User: What surface does this nanobody cover on its target, two-component response regulator 24 from Arabidopsis thaliana?

Target: MTRDQVAEELPNLAESKLTALVVDDSFVNQTIHQKLLNRLGIKNDVVTNGKEAVDVYCSGGNYDLILMDMDMPIMNGIQATKRLREMGIESKIAGVTTRANEGEKKEFMEAGLNDFQEKPLTISKLLSILHKLNFYVQT

Starting nanobody: QLQLVESGGGLVQAGGSLRLSCTASGSPYEMGWFRQGPGKEREFVASIYWDSGSTYYVDSVKGRFTISRDNAKNTLYLQMNSLKSEDTAVYYCAANRHEGGLLKVHWGKGTRVTVSS

In silico complex, binder last:
Amino acid sequence: MTRDQVAEELPNLAESKLTALVVDDSFVNQTIHQKLLNRLGIKNDVVTNGKEAVDVYCSGGNYDLILMDMDMPIMNGIQATKRLREMGIESKIAGVTTRANEGEKKEFMEAGLNDFQEKPLTISKLLSILHKLNFYVQT
Amino acid sequence: QLQLVESGGGLVQAGGSLRLSCTASGSPYEMGWFRQGPGKEREFVASIYWDSGSTYYVDSVKGRFTISRDNAKNTLYLQMNSLKSEDTAVYYCAANRHEGGLLKVHWGKGTRVTVSS
């Protein structure tokens, strides 16, 4: 007997060799985001704030996708996104945050995001990001 | 590599208490507990920032479970009071720490908690 959930079988993107950086100061969100990326076969690393994300790139790191939280200590997601774009980094950046008013959302997008999703991140929201950013395109 | 060893699981009657321990082979940035019940996905339970001692709990355990740590022993604790049958699960210790500028998550092998009526 086929369950309704069979239609939700997930793509395996390991062969694409996509990489992602998770930037979030919460153990809960770090773990959720990594589990979702792992389920899709996307290699990933985690840092705890915007400064650490910038430092990784300064040290020669590079990722296809950054999942960037907005509210973080030391350097928030808006500041980090601006800094990465000022550095000429073209990685795709998807903002993933708990709550933002329209002004905050606009500011974050103007900082250089390619997409924005509200927490909690779900498999469907992650797939949406991947589709919009042309990492997962299959008909 | 950071090794995590859980202990303290067992069989306990509903309404009872149990204390889980997890010893880490080095100092983490944050440690916490996750659990996986029969037929369910692994879920977050509680965490503690190692230096500050700041804690976070999932709503379903708030007021009943207390997370704490002993920095000198690199040991994490979970005091579980007023246990219910829905608390039955394998409990996993998790820790993260910075390794080469990146945060890496490490998992224990789990300890089973069974709450009987």

Expert: The site spans two helices, a beta strand and adjoining loops, and it mixes hydrophobic, polar and charged side chains. The starting nanobody has no reliably predicted position on the target. All structures and binding effects here are computed, not measured.

Each design is compared with the parent sequence, meaning the best one so far. Residues are numbered sequentially along each chain, without an antibody numbering scheme.

User: What does Leu102 to Arg do, in the binder's CDR3 loop?

Expert: The modelled interface deteriorates. A hydrophobic side chain becomes long and positively charged, but neither version docks convincingly, so no particular contact can be blamed.

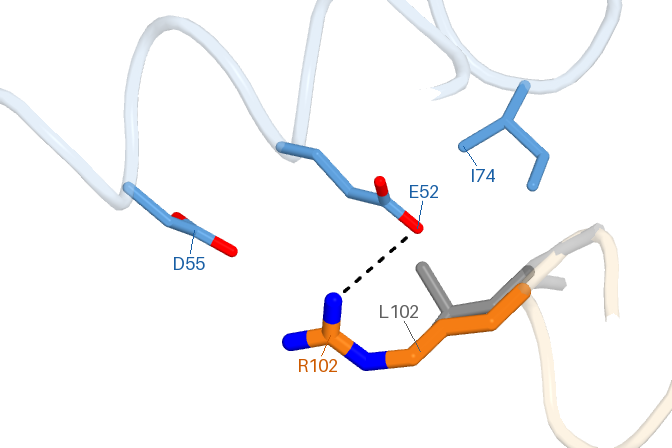
Leu102 to Arg, with the parent overlaid on the new pose, shows the old side chain in gray, the new in orange and target Glu52, Asp55 and Ile74 in blue. Only one of the repeated predictions is pictured each time, with dashes for its possible hydrogen bonds; the description keeps to bonds found in a majority of the models.

User: And Leu102 to Val?

Expert: Here too the modelled interface deteriorates. Valine is still hydrophobic, but shorter and branched nearer the backbone. Hydrophobicity alone may be insufficient, though the placement remains uncertain.

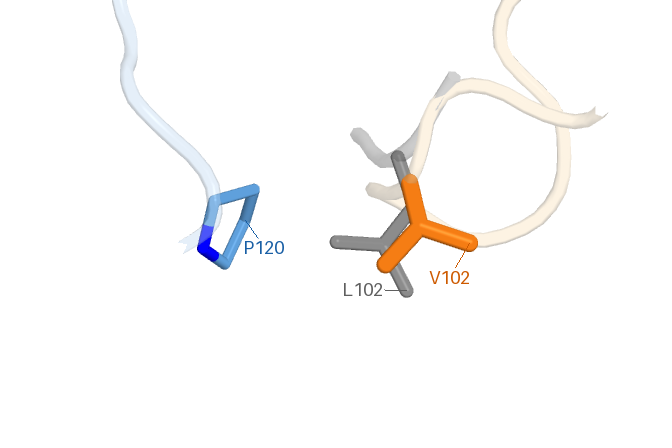
Leu102 to Val, overlaid near target Pro120.

User: What about Glu30 to Leu, in CDR1?

Expert: The modelled interface deteriorates, so Glu30 stays. The substitution trades a negative charge for a hydrocarbon side chain, and without a dependable pose the cause of the loss is unclear.

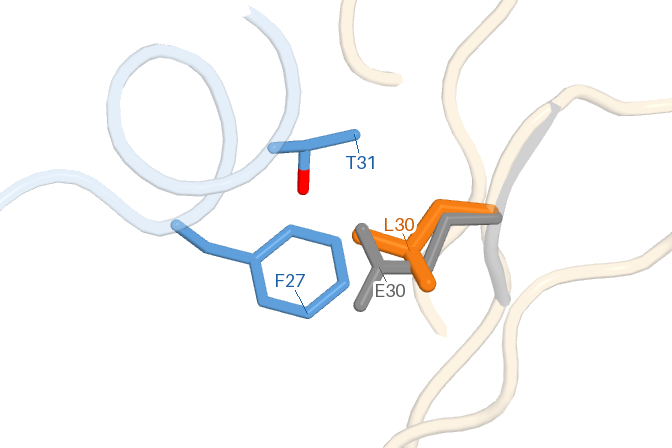
Leu30 superimposed on binder Glu30, with target Phe27 and Thr31.

User: How does Leu102 to Trp fare?

Expert: With tryptophan, the modelled interface deteriorates. Its large ring system offers more surface to bury, yet the nanobody still finds no well-defined position.

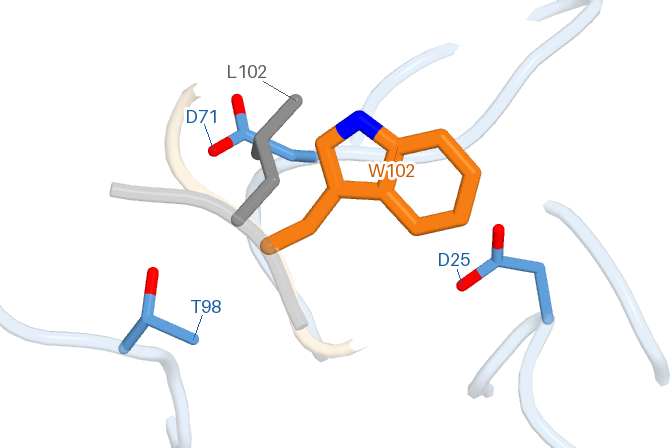
Leu102 to Trp in overlay, with target Asp25, Asp71 and Thr98.

User: And Leu102 to Asn?

Expert: The modelled interface deteriorates again. Asparagine is close to leucine in size, but polar. Since charged, smaller, larger and polar replacements all lose, the position may prefer leucine's combination of shape and hydrophobicity, although these poses are too uncertain to show why.

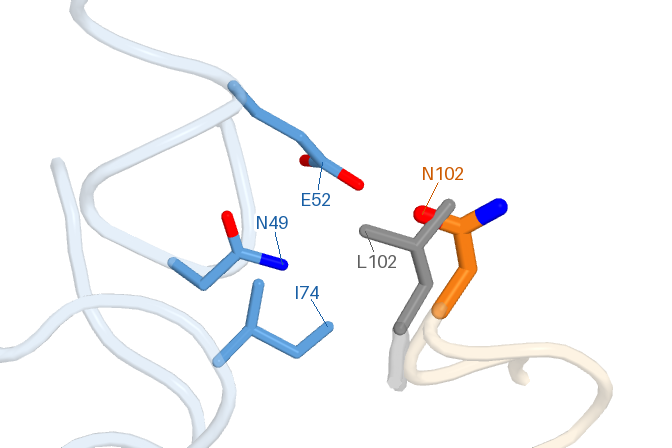
Leu102 to Asn, superimposed beside target Asn49, Glu52 and Ile74.

User: What happens with Tyr56 to Leu, at the far end of CDR2?

Expert: The modelled interface is essentially unchanged, and the parent sequence keeps tyrosine. Removing the aromatic ring and hydroxyl has no evident cost, but it leaves the docking unresolved.

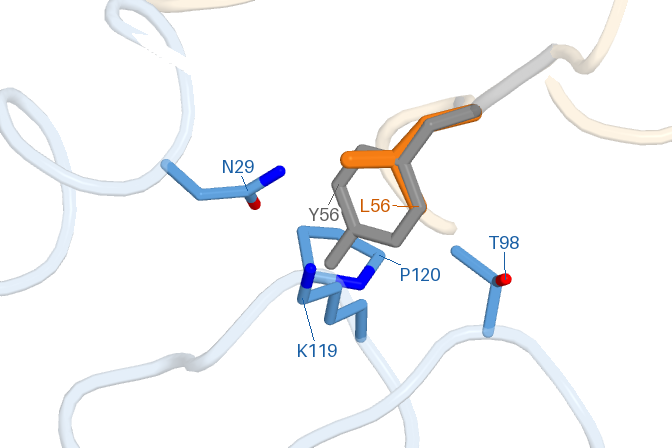
Tyr56 to Leu in overlay, among target Asn29, Thr98, Lys119 and Pro120.

User: What about Tyr29 to His, in CDR1?

Expert: This design's modelled interface deteriorates. Histidine has a smaller, more polar ring, but there are no trustworthy contacts to connect that difference to the result.

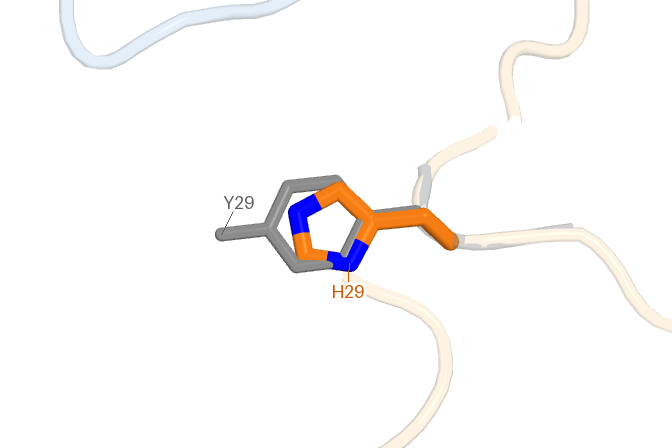
Tyr29 to His in overlay, with no target residue near enough to draw.

User: How about Asn96 to Phe, near the start of CDR3?

Expert: The modelled interface deteriorates. A compact amide that can form hydrogen bonds becomes a bulky nonpolar ring. Either size or polarity could matter, and the unsettled poses cannot distinguish them.

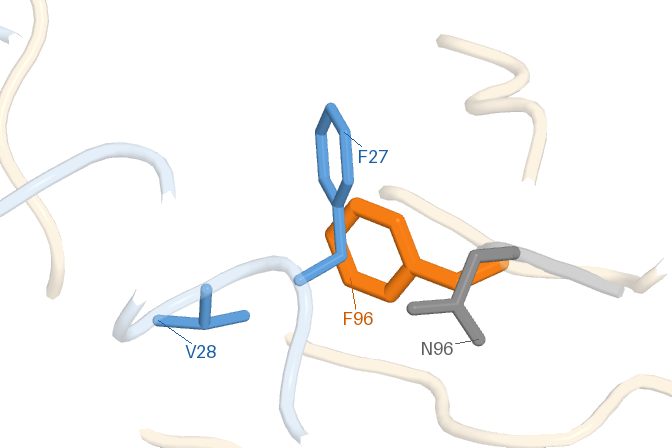
Asn96 to Phe, overlaid beside target Phe27 and Val28.

User: And Val105 to Ala, toward the other end of that loop?

Expert: With alanine the modelled interface deteriorates, leaving the starting nanobody as the parent sequence. The loss of hydrophobic bulk is a possible cause, though neither design is placed with confidence.

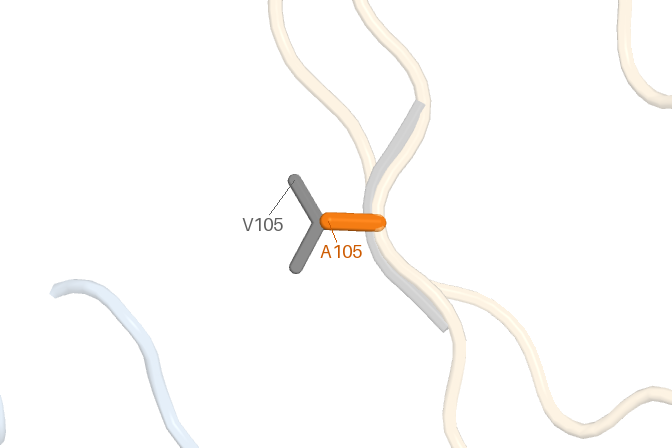
Val105 to Ala in overlay, with no target residue within drawing range.

User: What does Tyr49 to Lys do, in CDR2?

Expert: The modelled interface improves greatly, and this design becomes the parent sequence. Where the tyrosine version has no settled pose, Lys49 donates a hydrogen bond to the backbone of target Asp25, in a loop.

A slender, flexible lysine plausibly reaches a backbone carbonyl where a rigid ring fits poorly. Although Asp25 is acidic, the predicted contact is not a salt bridge to its side chain, and this one bond may not explain the whole gain.

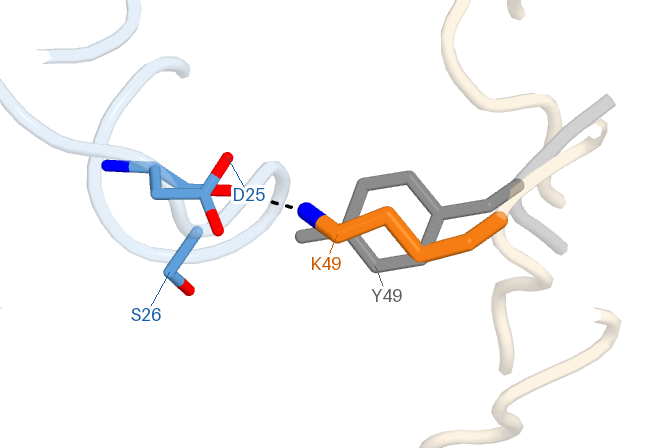
Tyr49 to Lys, beside target Asp25 and Ser26.

User: What about nearby Asp51 to Ser?

Expert: The modelled interface improves slightly, so Ser51 is carried forward with Lys49. Neither aspartate nor serine touches the target consistently, so direct contacts do not explain the gain. An effect on loop shape or local charge is possible.

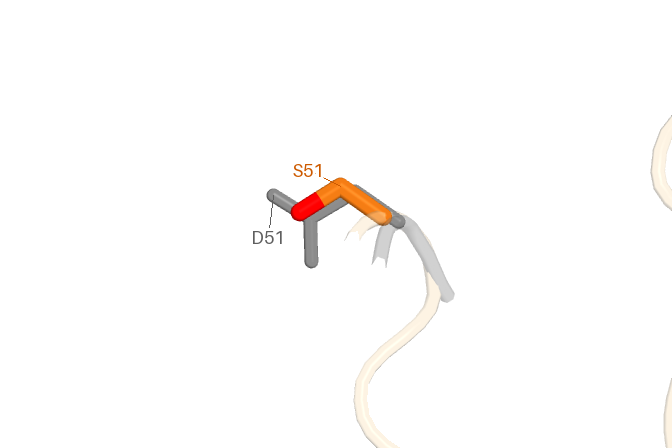
Asp51 to Ser, with no target residue close enough to show.

User: How does Val105 to Phe fare?

Expert: The modelled interface improves, and Phe105 joins the parent sequence. Valine rests against target Phe27 alone, whereas phenylalanine keeps that contact and extends to Gln30 and Thr31 on the same target helix.

The larger ring probably covers more of the helix face. That reading also fits the loss with alanine, although alanine is compared with an earlier parent sequence.

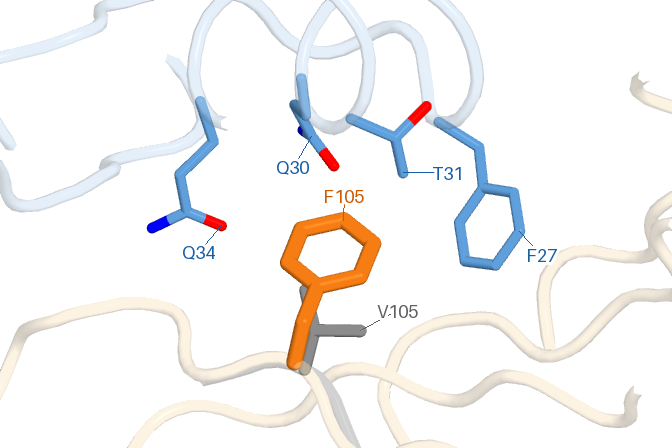
Val105 to Phe, with target Phe27, Gln30, Thr31 and Gln34.

User: What happens with Glu30 to Val on the binder?

Expert: The modelled interface deteriorates. Both side chains lie against target Phe27, but contacts shift elsewhere. Binder Lys49 loses its backbone hydrogen bond to Asp25, and binder His98 stops packing against Glu52. A new hydrogen bond from binder Glu41 to the backbone of target Met1 and new packing of binder Trp107 against Thr31 apparently do not compensate.

Since leucine also loses here, glutamate may help organize the neighboring binder residues in a way that hydrophobic side chains cannot.

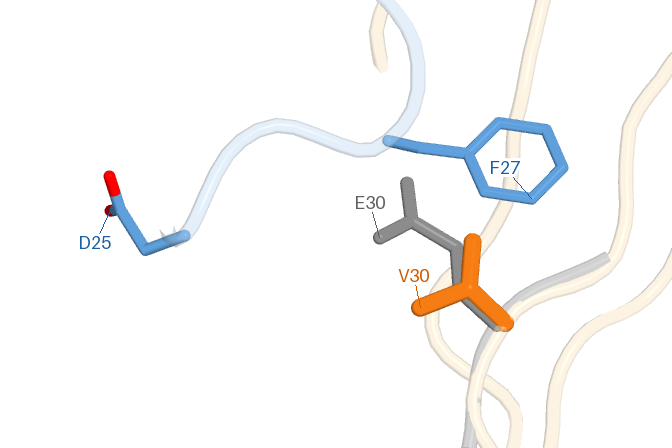
Glu30 to Val, near target Asp25 and Phe27.

User: And His98 to Trp, in CDR3?

Expert: The modelled interface deteriorates with this substitution. Histidine both hydrogen bonds to target Glu52 and packs against it. Tryptophan spreads over target Val47, Thr48 and Glu52, but lacks the hydrogen bond.

Elsewhere, binder Tyr29 leaves Thr48, binder Glu41 loses its salt bridge to Lys35, and binder Lys49 loses its bond to Asp25. Binder Trp107 gains contact with Thr31, but binder Arg42 comes close to the similarly charged Lys35. The bulky ring seems to push the nanobody out of register.

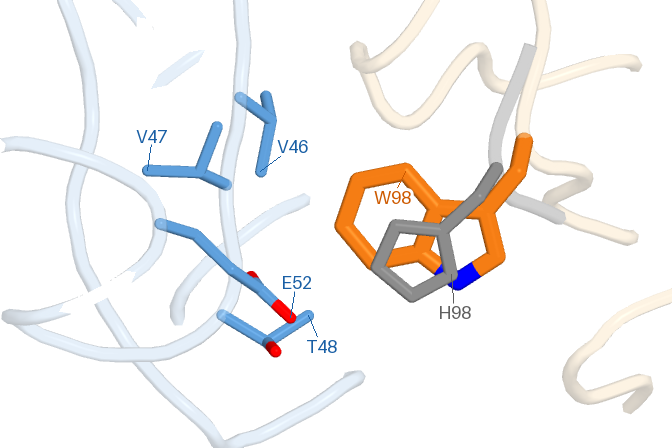
His98 to Trp, with target Val46, Val47, Thr48 and Glu52.

User: What does Pro28 to Ser do, in CDR1?

Expert: The modelled interface holds about level, so Pro28 stays. Neither residue makes a lasting contact with the target. A salt bridge appears between binder Glu41 and target Arg39, without an appreciable overall benefit.

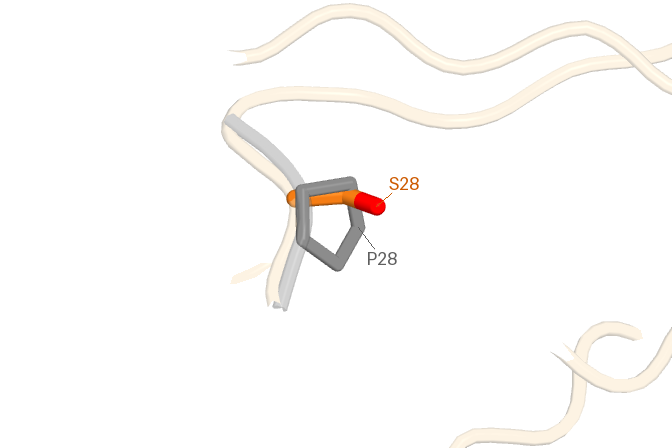
Pro28 to Ser, with no target residue near enough to appear.

User: How about His98 to Asn?

Expert: The modelled interface deteriorates. Asparagine only grazes target Glu52, where histidine supplies both packing and a hydrogen bond. Binder Leu103 gains contact with target Gln30, but the bond from binder Lys49 to Asp25 disappears. Asparagine is polar, yet probably too small to stand in for the ring.

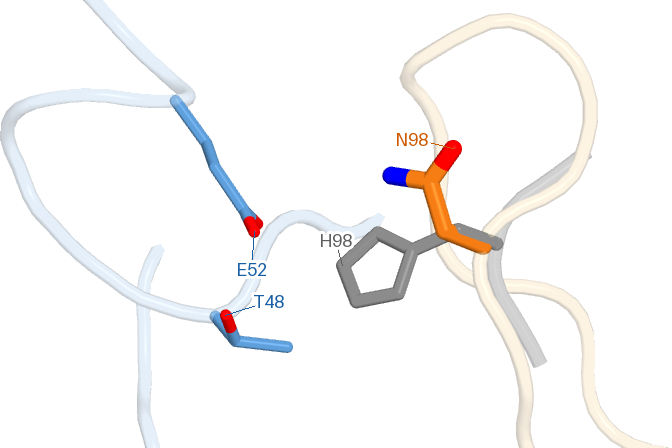
His98 to Asn, beside target Thr48 and Glu52.

User: And Gly101 to Val, in the same loop?

Expert: There is little change in the modelled interface, and the parent sequence keeps glycine. Gly101 only brushes target Val47 and Val56, while valine settles against target Asp55 and Val56. The extra packing may be offset by a restriction of the loop's backbone.

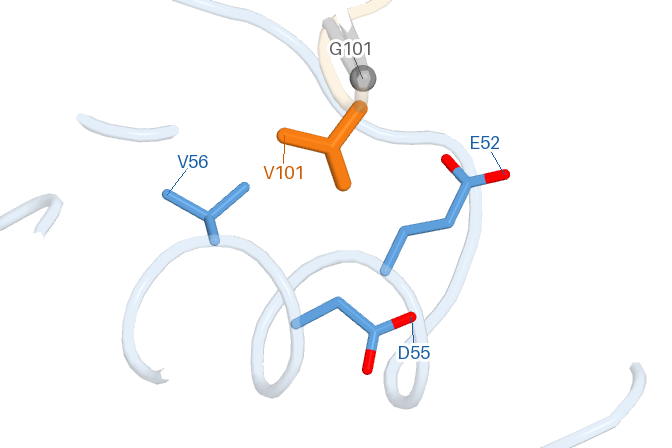
Gly101 to Val, with target Glu52, Asp55 and Val56.

User: What about Lys104 to Thr, also in CDR3?

Expert: The modelled interface deteriorates. Lysine forms a salt bridge with Asp45 on the target's strand, while the short, neutral threonine has no persistent partner. Binder Phe105 picks up contact with target Val46, but that seems too little to replace the charge pair.

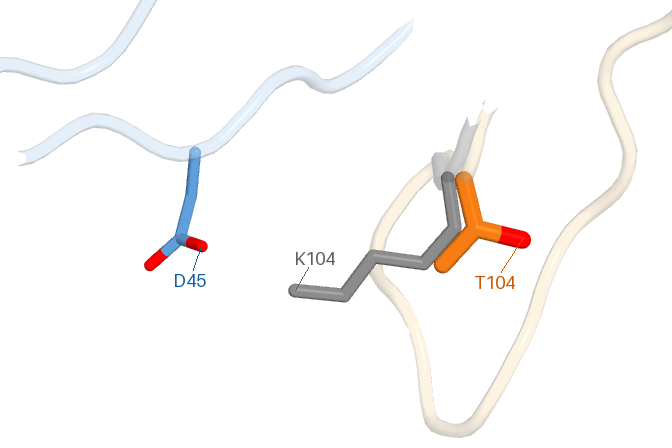
Lys104 to Thr, next to target Asp45.

User: How does His98 to Thr fare?

Expert: With threonine, the modelled interface deteriorates. The hydrogen bond to target Glu52 survives, but the packing against it goes. Binder Lys104 also loses its salt bridge to Asp45, while binder Leu103 gains contact with target Gln30.

Taken with tryptophan and asparagine, this suggests that histidine suits the position because it packs and hydrogen bonds at once, at a size that preserves the other contacts.

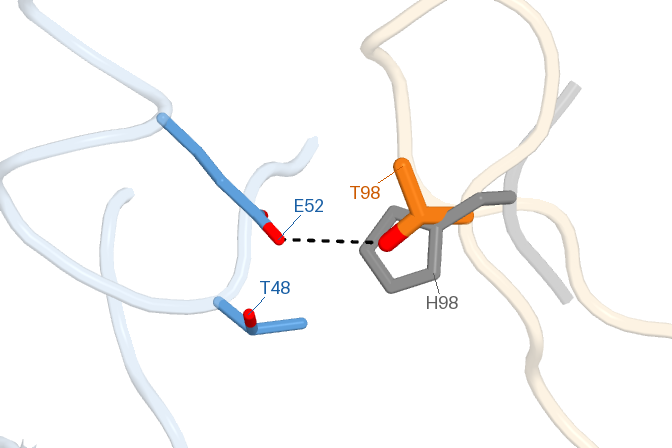
His98 to Thr, with target Thr48 and Glu52.

User: Which design comes out best overall?

Expert: It is the one combining Tyr49 to Lys, Asp51 to Ser and Val105 to Phe. Its modelled interface improves greatly over the start and is predicted with confidence.

Final nanobody: QLQLVESGGGLVQAGGSLRLSCTASGSPYEMGWFRQGPGKEREFVASIKWSSGSTYYVDSVKGRFTISRDNAKNTLYLQMNSLKSEDTAVYYCAANRHEGGLLKFHWGKGTRVTVSS

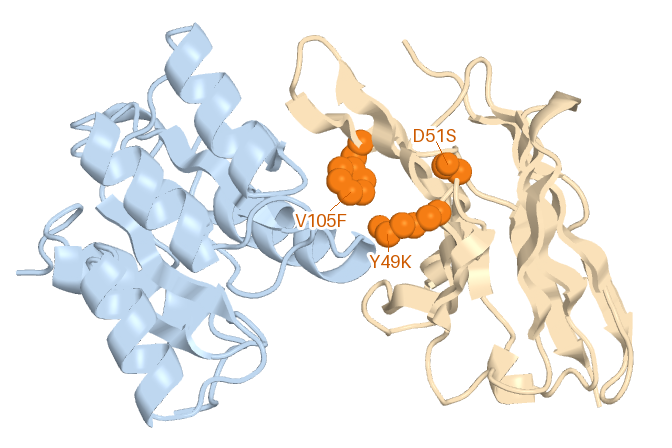
The whole final complex, with the target in pale blue, the binder in pale orange and the substituted Lys49, Ser51 and Phe105 side chains as orange spheres.

User: What does this target want from a binder?

Expert: The predictions favor enclosing target Phe27, here with binder Glu30, Phe34, Phe44, Ser47, Ala94, Asn96 and Phe105. A large aromatic side chain at binder position 105 extends that packing along the helix, and the amide of Asn96 hydrogen bonds to target Gln30.

Along the target's strand, they favor a close-fitting CDR3. Binder Leu103 makes a backbone-to-backbone hydrogen bond with Val46 and packs against Val46 and Thr48. Binder Leu102 rests against Asp45, and binder Tyr29 adds a ring against Thr48.

Around that packing, they favor polar side chains with suitable reach: Lys49 for the backbone of target Asp25, His98 for target Glu52, Lys104 for target Asp45 and Glu41 for target Lys35.

On the binder, they disfavor tyrosine at 49, leucine or valine at 30, histidine at 29, phenylalanine at 96, threonine at 104, a small side chain at 105, and every replacement tried for His98 or Leu102. Above all, they disfavor gaining local contact at the expense of hydrogen bonds and salt bridges elsewhere in the interface.